A single tryptophan stands out in this binding site: a broad aromatic surface on a target helix, with charged residues close by. Around it lie a second helical patch, strand residues that include a histidine and an arginine, and a loop containing a proline. A binder here has to satisfy both greasy and charged neighbors.

The target is a PH domain-containing protein from unclassified Halobacteriales, and the sequence shown may be only one domain of it.

Target sequence: MVEGIEDGPDEERLAANAEREKDAWARTLADMKTRAEAYEEEDWETIAVPAGHTAAAHPEAGSSDRFGFVHTLPGNYAATIREAIGEKDFPEYDVFRASTDGRVFLVTELLDPDSRTAILLAGSYELRTAEPLVAAAEESGVCHTHLRTLDGTHLGSFEHDDYEKFVPRIDSFRE

The binder is a 76-residue minibinder that meets the target with two helices, called helix 1 and helix 2 below.

Starting binder sequence: QKEKKEEYRKLEEELIEKHMIFNDLMEELFEMAEKRRKGKDGSFDKKIFKYIKKDAKKVNKEINELADRIEELEKQ

Structure prediction before any mutation:
Amino acid sequence: MVEGIEDGPDEERLAANAEREKDAWARTLADMKTRAEAYEEEDWETIAVPAGHTAAAHPEAGSSDRFGFVHTLPGNYAATIREAIGEKDFPEYDVFRASTDGRVFLVTELLDPDSRTAILLAGSYELRTAEPLVAAAEESGVCHTHLRTLDGTHLGSFEHDDYEKFVPRIDSFRE
Amino acid sequence: QKEKKEEYRKLEEELIEKHMIFNDLMEELFEMAEKRRKGKDGSFDKKIFKYIKKDAKKVNKEINELADRIEELEKQ
């Protein structure tokens, strides 16, 4: 009887958007798994973690002067991540990303070649929330990746010199 | 073999759905925390914030359980 919510195009459009986001996330996780397997075949110790939440944090919004992407990780990864980081520097990084419907889906690779350790992080963020990060990165020349748990425990911070790996170019940021 | 493939696929789909729910809860917690830092009315948000945080912790536990089950299947 009341199955028929007469929502028409708006409800169908919202359902289609949600499905596209689920599909994009699934592809992101698959890409992360494929990359992890490639590193493992080359004898890297590899930790691949889907972040529960990723935010482009402006210095104003965060507790740190180091503006960047804050990944909140599921708590069961905390010990594994701390052990993998240890006292390593992770001097190299790479990012693979795709955009859909104003959301950026990315896999961040944090790499320590000396120990052959890789930490791969799958995340997504709303592109429009990155404008302050871009402004800060263009001024300072750096951006960061920060890892924390749900309860706010800090796991690590990593400096990057090329924010464009994380954020697609949008002319609107320049206006 | 076939049954294992089907169970694996079902678990992965369920994990993706739980992650989407977790992300939605975390987005709301993040927004509420930012409003509290900047607003004077943080007191009425405390109760709702606490409920959402409890829900996020519950979903996080479900995610961990699914991940463990998937890892178990991969070892078989």
């Amino acid at each position: 009887m009341v199955e028929g919510i007469e929502d028409g195009p708006d409800e169908e459009r919202l359902a289609a958007n949600a499905e596209r986001e689920k599909d994009a996330w699934a592809r992101t996780l698959a890409d992360m798994k494929t990359r992890a397997e490639a590193y493992e075949e080359e004898d890297w110790e590899t930790i691949a973690v889907p972040a529960g939440h990723t935010a482009a944090a402006h210095p104003e919004a965060g507790s740190s002067d180091r503006f960047g992407f804050v990944h909140t990780l599921p708590g069961n990864y905390a010990a594994t991540i701390r052990e993998a980081i240890g006292e390593k520097d992770f001097p190299e990084y790479d990012v693979f990303r795709a955009s859909t419907d104003g959301r950026v889906f990315l896999v961040t690779e944090l790499l320590d070649p000396d120990s052959r350790t890789a930490i791969l992080l799958a995340g997504s963020y709303e592109l429009r929330t990155a404008e302050p990060l871009v402004a800060a990165a263009e001024e300072s020349g750096v951006c960061h990746t920060h890892l924390r748990t749900l309860d706010g425990t800090h796991l690590g911070s990593f400096e990057h010199d090329d924010y464009e790996k994380f954020v697609p170019r949008i002319d609107s940021f320049r206006e | 073999q076939k049954e294992k493939k089907e169970e694996y696929r079902k678990l992965e789909e369920e994990l993706i759905e739980k992650h989407m729910i977790f992300n939605d809860l975390m987005e709301e917690l993040f927004e509420m925390a930012e409003k509290r830092r900047k607003g004077k009315d943080g007191s009425f948000d405390k109760k709702i914030f606490k409920y959402i945080k409890k829900d996020a912790k519950k979903v996080n536990k479900e995610i961990n359980e699914l991940a463990d089950r998937i890892e178990e299947l991969e070892k078989q």

The tryptophan is the target's W25. Near it, helix 1 of the binder places I16, H19 and M20, while E17 pairs with the target's K22. Further along helix 1, F22, M26, E27 and F30 face the strand residues G52, H53 and R103, along with the loop residue L150. On helix 2, K57 also reaches L150, N64 meets N76, and E74 pairs with K33.

All structures here are models, and every verdict on whether a swap strengthens, weakens or preserves binding is computed, not measured. Each step tests one or two swaps on the parent sequence, the best design so far. A swap that raises predicted affinity joins the parent; otherwise the parent stays as it was.

### Step 1: F22->M + F30->D

Both swaps replace aromatic residues on helix 1. In the parent sequence, binder F22 lies against the target's G52 and L150, and F30 covers H53 and A55.

Predicted affinity falls, so both phenylalanines stay. M22 keeps G52 but loses L150, while D30 exchanges its nonpolar contacts for a hydrogen bond to H53. Lost greasy contact may contribute, but the pair doesn't show which swap matters more.

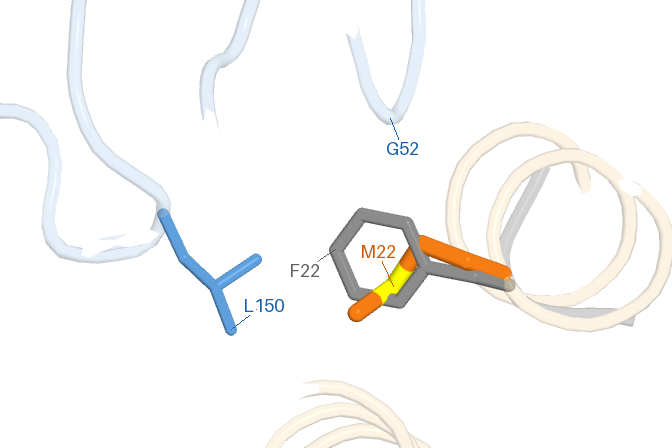
Close-up of F22->M near the target's G52 and L150, with the old side chain in gray, the new one in orange and the target's residues in blue. The close-ups each come from a single predicted structure, whose polar contacts are dashed; the discussion ignores those that don't recur across predictions.

### Step 2: N64->S

Binder N64 sits on helix 2, where its side chain rests against the target's N76. Serine is also polar, but shorter.

Predicted affinity rises, and S64 joins the parent sequence. The new side chain still touches N76 and now forms a hydrogen bond with it. A plausible reason is that the small hydroxyl group suits this polar neighbor better than the bulkier amide does.

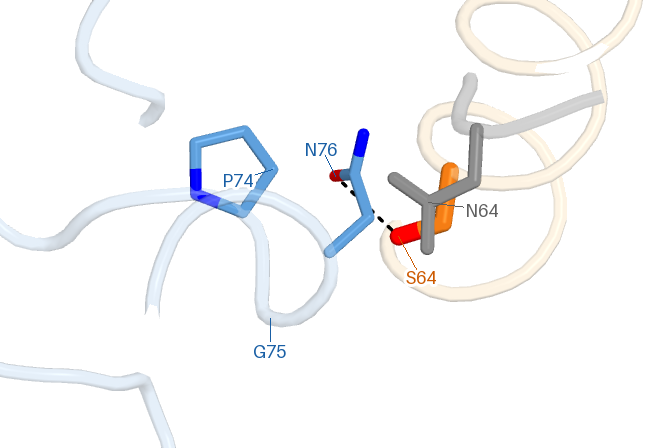
Close-up of N64->S beside the target's P74, G75 and N76.

### Step 3: K57->R

Binder K57, on helix 2, lays its side chain along the target's L150. Arginine keeps the positive charge and adds a larger head group.

Predicted affinity holds steady, and K57 stays. R57 makes the same contact with L150. Elsewhere, H19 shifts from G52 to P50, and E74 forms a salt bridge with K33. The likely reason for the flat result is that the two side chains are alike in charge and both long enough to reach the leucine.

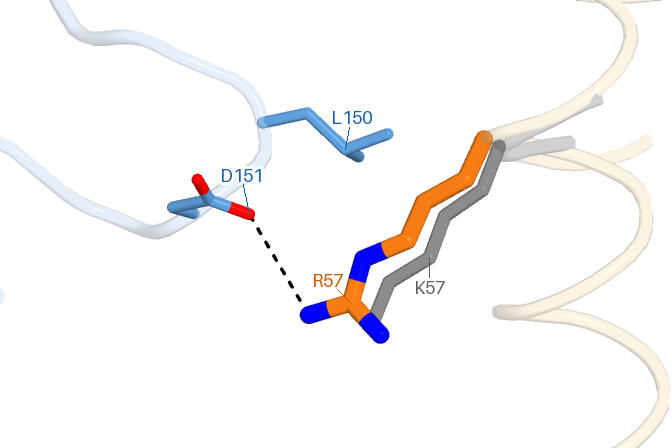
Close-up of K57->R near the target's L150 and D151.

### Step 4: F22->E + E27->D

Both positions are on helix 1. Binder F22 touches the target's G52 and L150. E27 contacts H53 and forms a salt bridge with R103. One swap puts a charge in place of an aromatic ring; the other keeps the charge but shortens the side chain.

Predicted affinity falls, and the parent sequence is unchanged. E22 retains only G52. D27 forms a hydrogen bond with H53 but no longer pairs with R103, although binder N23 now bonds to that arginine. The shorter acid's lost charge pair is a possible cause, but the two swaps can't be separated.

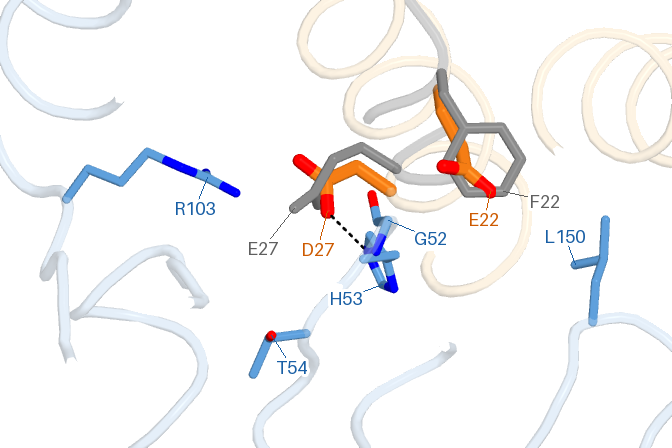
Close-up of F22->E and E27->D near the target's G52, H53, T54, R103 and L150.

### Step 5: M20->K + F30->V

Binder M20 is in the middle of helix 1, against the target's E21, K22 and W25. F30, further along, covers H53 and A55. The swaps bring a positive charge to the first position and a smaller nonpolar side chain to the second.

The result is a drop in predicted affinity, so M20 and F30 remain. K20 gains a salt bridge with E21 but gives up its contacts with K22 and W25, and V30 only grazes H53. Perhaps the new charge pair doesn't repay the lost nonpolar contact, though the share of each swap is unknown.

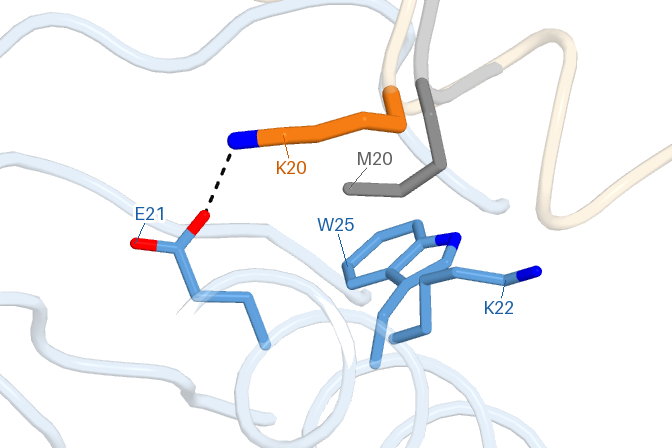
Close-up of M20->K beside the target's E21, K22 and W25.

### Step 6: E27->K

This swap reverses the charge at binder position 27. In the parent sequence, E27 touches the target's H53 and forms a salt bridge with R103.

Predicted affinity falls, and E27 is kept. K27 finds a new partner in the target's E126, but both earlier contacts are gone. Here the swap stands alone, so the fall belongs to it. The likely reason is charge: glutamate attracts R103, whereas lysine would repel it.

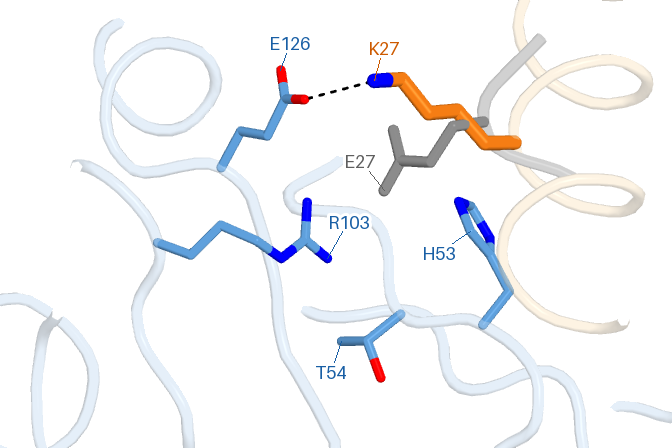
Close-up of E27->K near the target's H53, T54, R103 and E126.

### Step 7: E27->Y + D68->N

The first swap replaces the acid that pairs with the target's R103 and touches H53 with a large aromatic residue. The second, on helix 2, removes the charge from D68, which makes only slight contact with N76.

Predicted affinity falls by a large margin; neither swap is carried forward. The model can't place either new side chain reliably, so its contacts offer little explanation. Both swaps remove a negative charge, and at position 27 that would cost the pairing with R103, but the loss can't be divided between them.

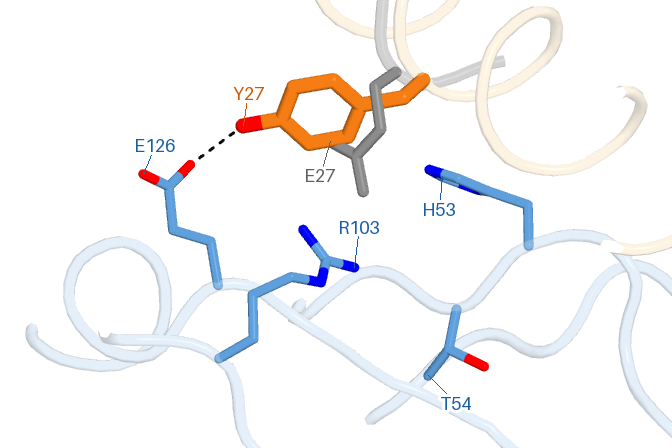
Close-up of E27->Y near the target's H53, T54, R103 and E126.

### Step 8: A67->L

Binder A67 is on helix 2, one turn beyond S64. Its small side chain only grazes the target's N76 and Y77. Leucine is larger and still nonpolar.

Predicted affinity rises by a large margin, and L67 enters the parent sequence. The longer side chain now reaches P50, P74 and Y77. Around it, N23 bonds to R103, E27 to H53, and S64 to the backbone of G75. The likely reason is that leucine covers nonpolar surface that alanine was too short to reach.

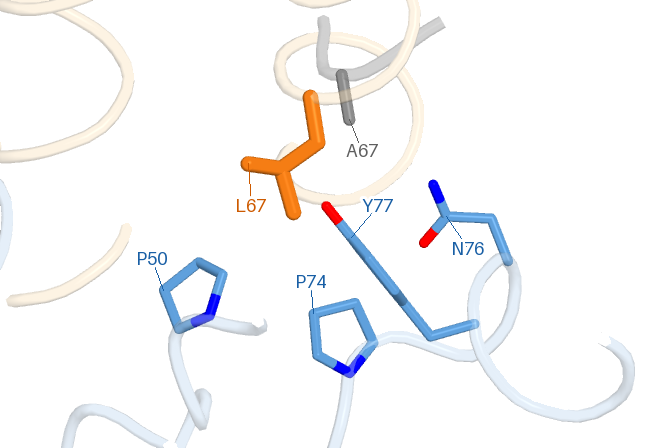
Close-up of A67->L among the target's P50, P74, N76 and Y77.

### Step 9: K53->R

Binder K53, on helix 2, has no lasting contact with the target. Arginine preserves its positive charge.

Predicted affinity stays level, so K53 remains. R53 finds no steady partner either. With the charge unchanged and no contact made or lost at this position, there is little reason to expect a difference.

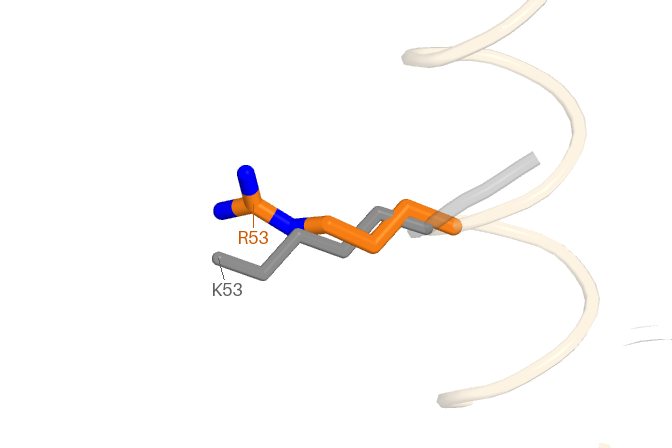
Close-up of K53->R, with no target residue close enough to be drawn.

### Step 10: E27->S + F30->T

Both swaps put small, uncharged polar residues on helix 1. Binder E27 touches and hydrogen-bonds to the target's H53 and forms a salt bridge with R103; F30 covers H53 and A55.

Predicted affinity drops sharply, and both original residues stay. S27 and T30 each retain only a slight touch on H53. Serine can't replace glutamate's charge, and threonine offers less nonpolar surface than phenylalanine. Either loss could contribute, and the paired test doesn't rank them.

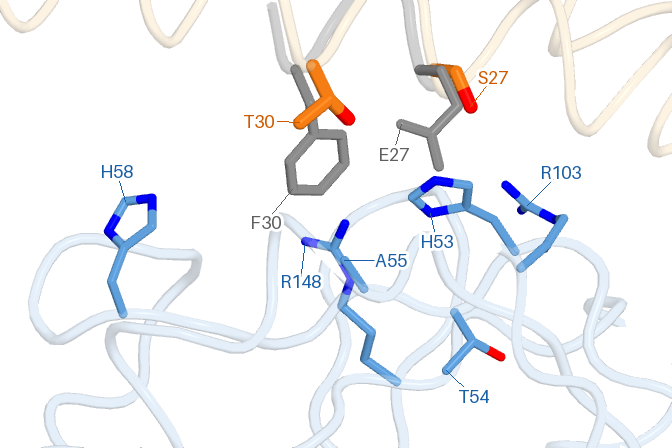
Close-up of E27->S and F30->T near the target's H53, T54, A55, H58, R103 and R148.

### Step 11: E17->I + H19->F

These swaps sit near the start of the helix 1 contact surface. Binder E17 forms a salt bridge with the target's K22. H19 lies against W25 and G52 and hydrogen-bonds to the backbone of G52. Both replacements are nonpolar.

Predicted affinity falls steeply, leaving the parent sequence intact. I17 has no steady contact. F19 still covers W25 and G52 and adds A51, but the hydrogen bond is gone. Elsewhere, binder R37 pairs with E60. Losing the charge pair with K22 is a plausible contributor, though the two swaps remain entangled.

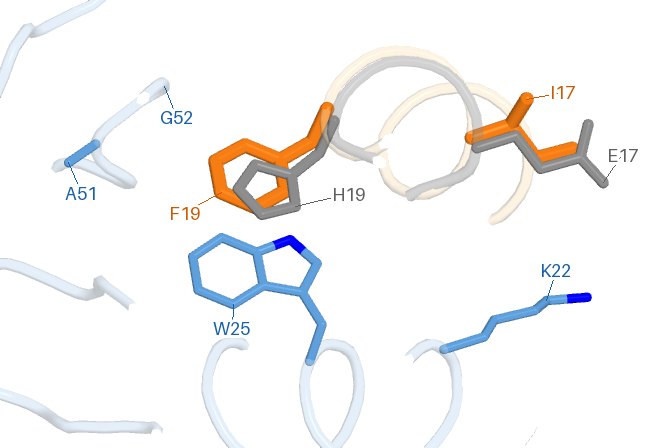
Close-up of E17->I and H19->F near the target's K22, W25, A51 and G52.

### Step 12: H19->L + N23->D

Binder H19 still rests on the target's W25 and G52 and bonds to the backbone of G52. N23, one turn further along helix 1, hydrogen-bonds to R103. The swaps introduce a nonpolar residue at 19 and a negative charge at 23.

Predicted affinity rises, and L19 and D23 both join the parent sequence. L19 covers W25 and P50, while D23 forms a salt bridge with R103. E27 loses its own pairing with that arginine but keeps its bond to H53. Greasy contact at 19 and opposite charge at 23 both suit their surroundings; which matters more is unresolved.

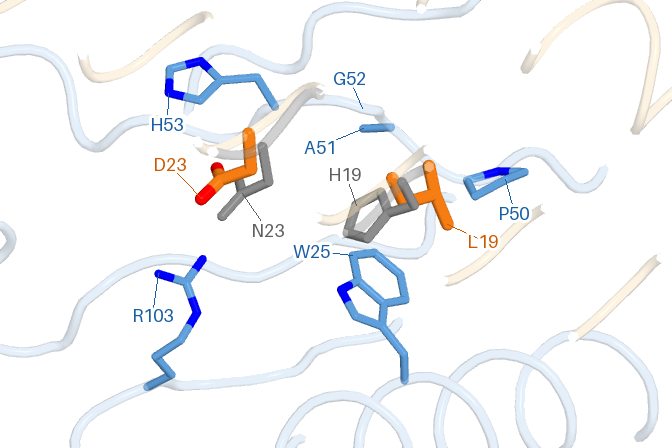
Close-up of H19->L and N23->D near the target's W25, P50, A51, G52, H53 and R103.

### Step 13: M26->L + F30->D

Binder M26, on helix 1, touches the target's H53 and L150. F30 no longer has a steady contact in this parent sequence. Leucine keeps position 26 nonpolar, while aspartate brings a charge to position 30.

Predicted affinity barely changes, and neither swap is adopted. L26 keeps both contacts and adds T72. D30 bonds to H53, as does D23, while E27 loses its bond there and comes near the like-charged E126. These gains and losses may offset one another.

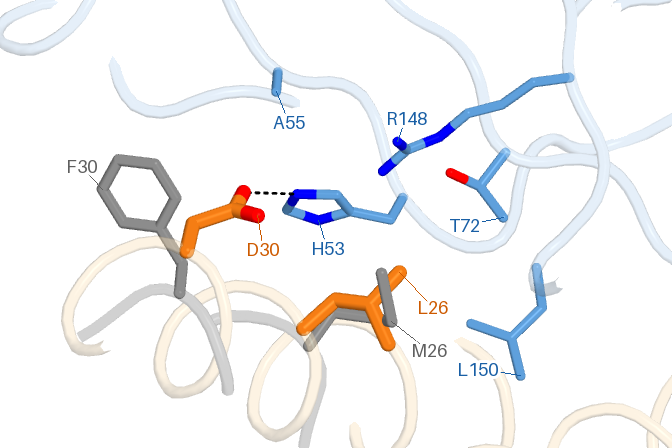
Close-up of M26->L and F30->D near the target's H53, A55, T72, R148 and L150.

### Step 14: F22->D

Binder F22 now touches the target's G52, H53, T72 and L150. Aspartate replaces its aromatic ring with a short, charged side chain.

Predicted affinity is essentially unchanged, and F22 stays. D22 keeps only G52. Nearby, M26 reaches T72, N60 bonds to the backbone of G75, and the backbone of D23 bonds to that of G52. These new contacts may compensate for the lost ring.

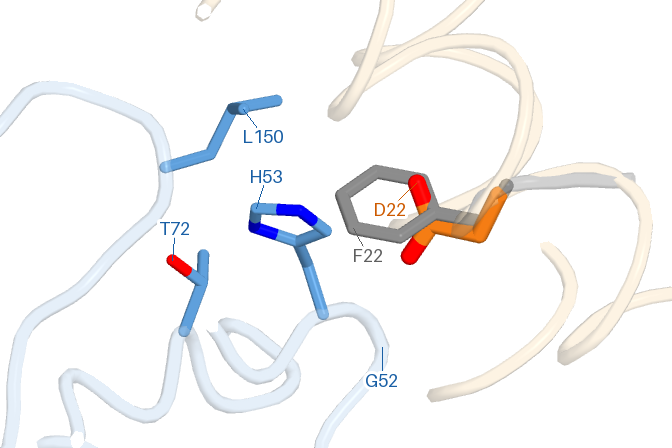
Close-up of F22->D near the target's G52, H53, T72 and L150.

### Step 15: F22->L

The same phenylalanine is tested again, this time with a smaller nonpolar replacement. The contacts at stake are the target's G52, H53, T72 and L150.

Again, predicted affinity holds, and F22 remains. L22 touches only G52. The contacts alone don't explain why so much can be lost without a penalty, but this position seems tolerant in the current parent sequence.

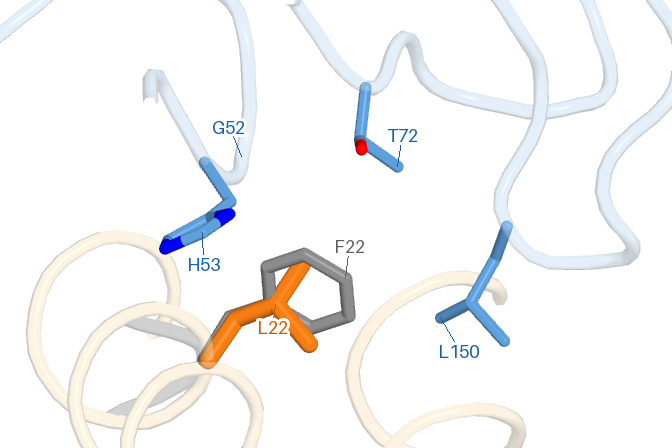
Close-up of F22->L near the target's G52, H53, T72 and L150.

### Step 16: M26->L + S64->N

Binder M26 touches the target's H53 and L150. On helix 2, S64 contacts N76 and hydrogen-bonds to it through both its side chain and its backbone. The second swap restores the asparagine of the starting design.

Predicted affinity falls, so M26 and S64 stay. L26 again adds T72, while N64 keeps its side-chain bond to N76 but loses the backbone one. That loss is a possible reason. M26->L was also part of the neutral pair in step 13, which points suspicion toward position 64 without proving it.

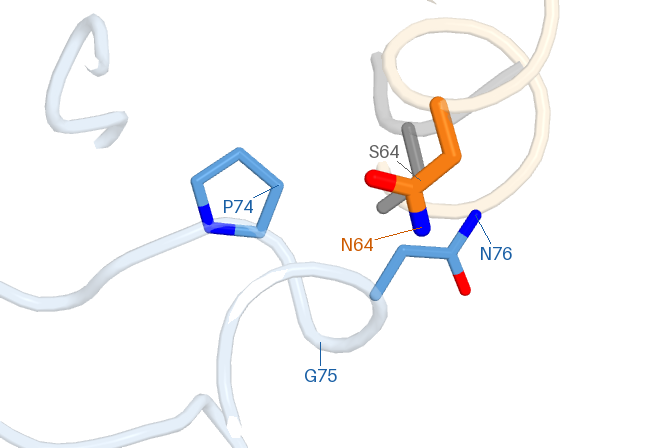
Close-up of S64->N beside the target's P74, G75 and N76.

### Step 17: Y8->M

Binder Y8, near the start of helix 1, just grazes the target's K33 in this parent sequence. Methionine is nonpolar and lacks the hydroxyl group.

Predicted affinity shows no real change, and Y8 is retained. M8 makes no steady contact. The likely reason is simply that there was little interaction here to lose.

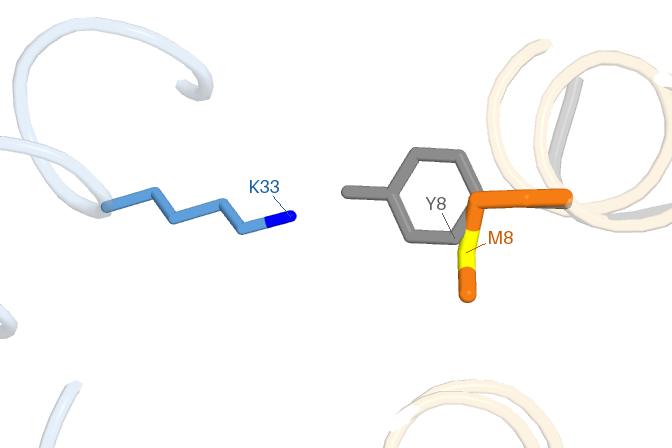
Close-up of Y8->M near the target's K33.

### The final design and its lessons

The best design carries four swaps: N64->S, A67->L, H19->L and N23->D. Its predicted affinity is far above that of the starting design, and the model is confident about the interface, though neither point shows that it binds in reality.

Final binder sequence: QKEKKEEYRKLEEELIEKLMIFDDLMEELFEMAEKRRKGKDGSFDKKIFKYIKKDAKKVNKEISELLDRIEELEKQ

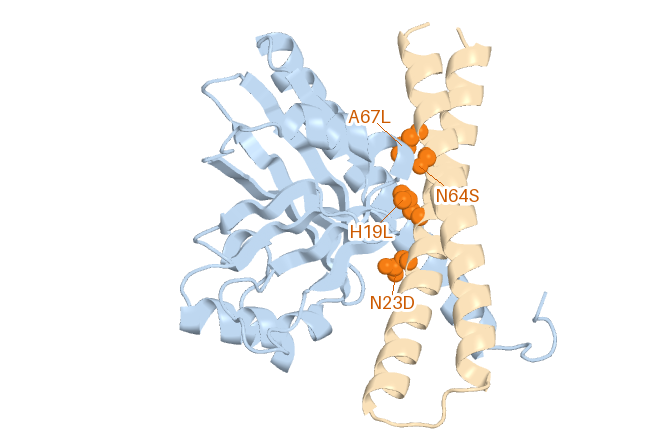
The whole final complex, with the target in pale blue, the binder in pale orange and the side chains that differ from the start as orange spheres.

What the predictions favor most clearly is a nonpolar side chain at binder position 67, long enough to reach the target's P50, P74 and Y77. Leucine does this where alanine can't. Position 64, next to N76, favors a small polar residue: serine alone improved on asparagine, and the later return to asparagine came with a fall, although M26->L was present too.

Around W25, the final model uses I16, L19 and M20 as a nonpolar surface. Leucine at 19 is supported only together with D23, and the case against lysine at 20 is clouded by F30->V. Phenylalanine at 19 can't be ruled out, since it was tested only alongside the loss of E17.

Charge deserves equal care. The predictions favor negative side chains facing the target's K22, K33 and R103, roles filled by E17, E74 and D23. Of these, E74 was never varied. At position 27, lysine alone was unfavorable, and aspartate, tyrosine and serine all came with falls in paired tests. Glutamate is therefore the safer choice, although it was not retested after D23 took over the pairing with R103.

Other positions look more forgiving. K57 accepts arginine beside L150, and changes at K53 and Y8 have little predicted effect. F22 tolerates aspartate or leucine in the later parent sequence, so its many contacts shouldn't be mistaken for a strict requirement. F30 is unsettled: its replacements accompanied falls in earlier parents but a neutral result later.

For this target, then, the predictions favor filling the nonpolar surface around W25, P50, P74 and Y77, placing acids opposite its basic residues, and keeping a compact polar contact at N76. They advise against putting a positive charge opposite R103, or giving up an established charge pair without another to replace it.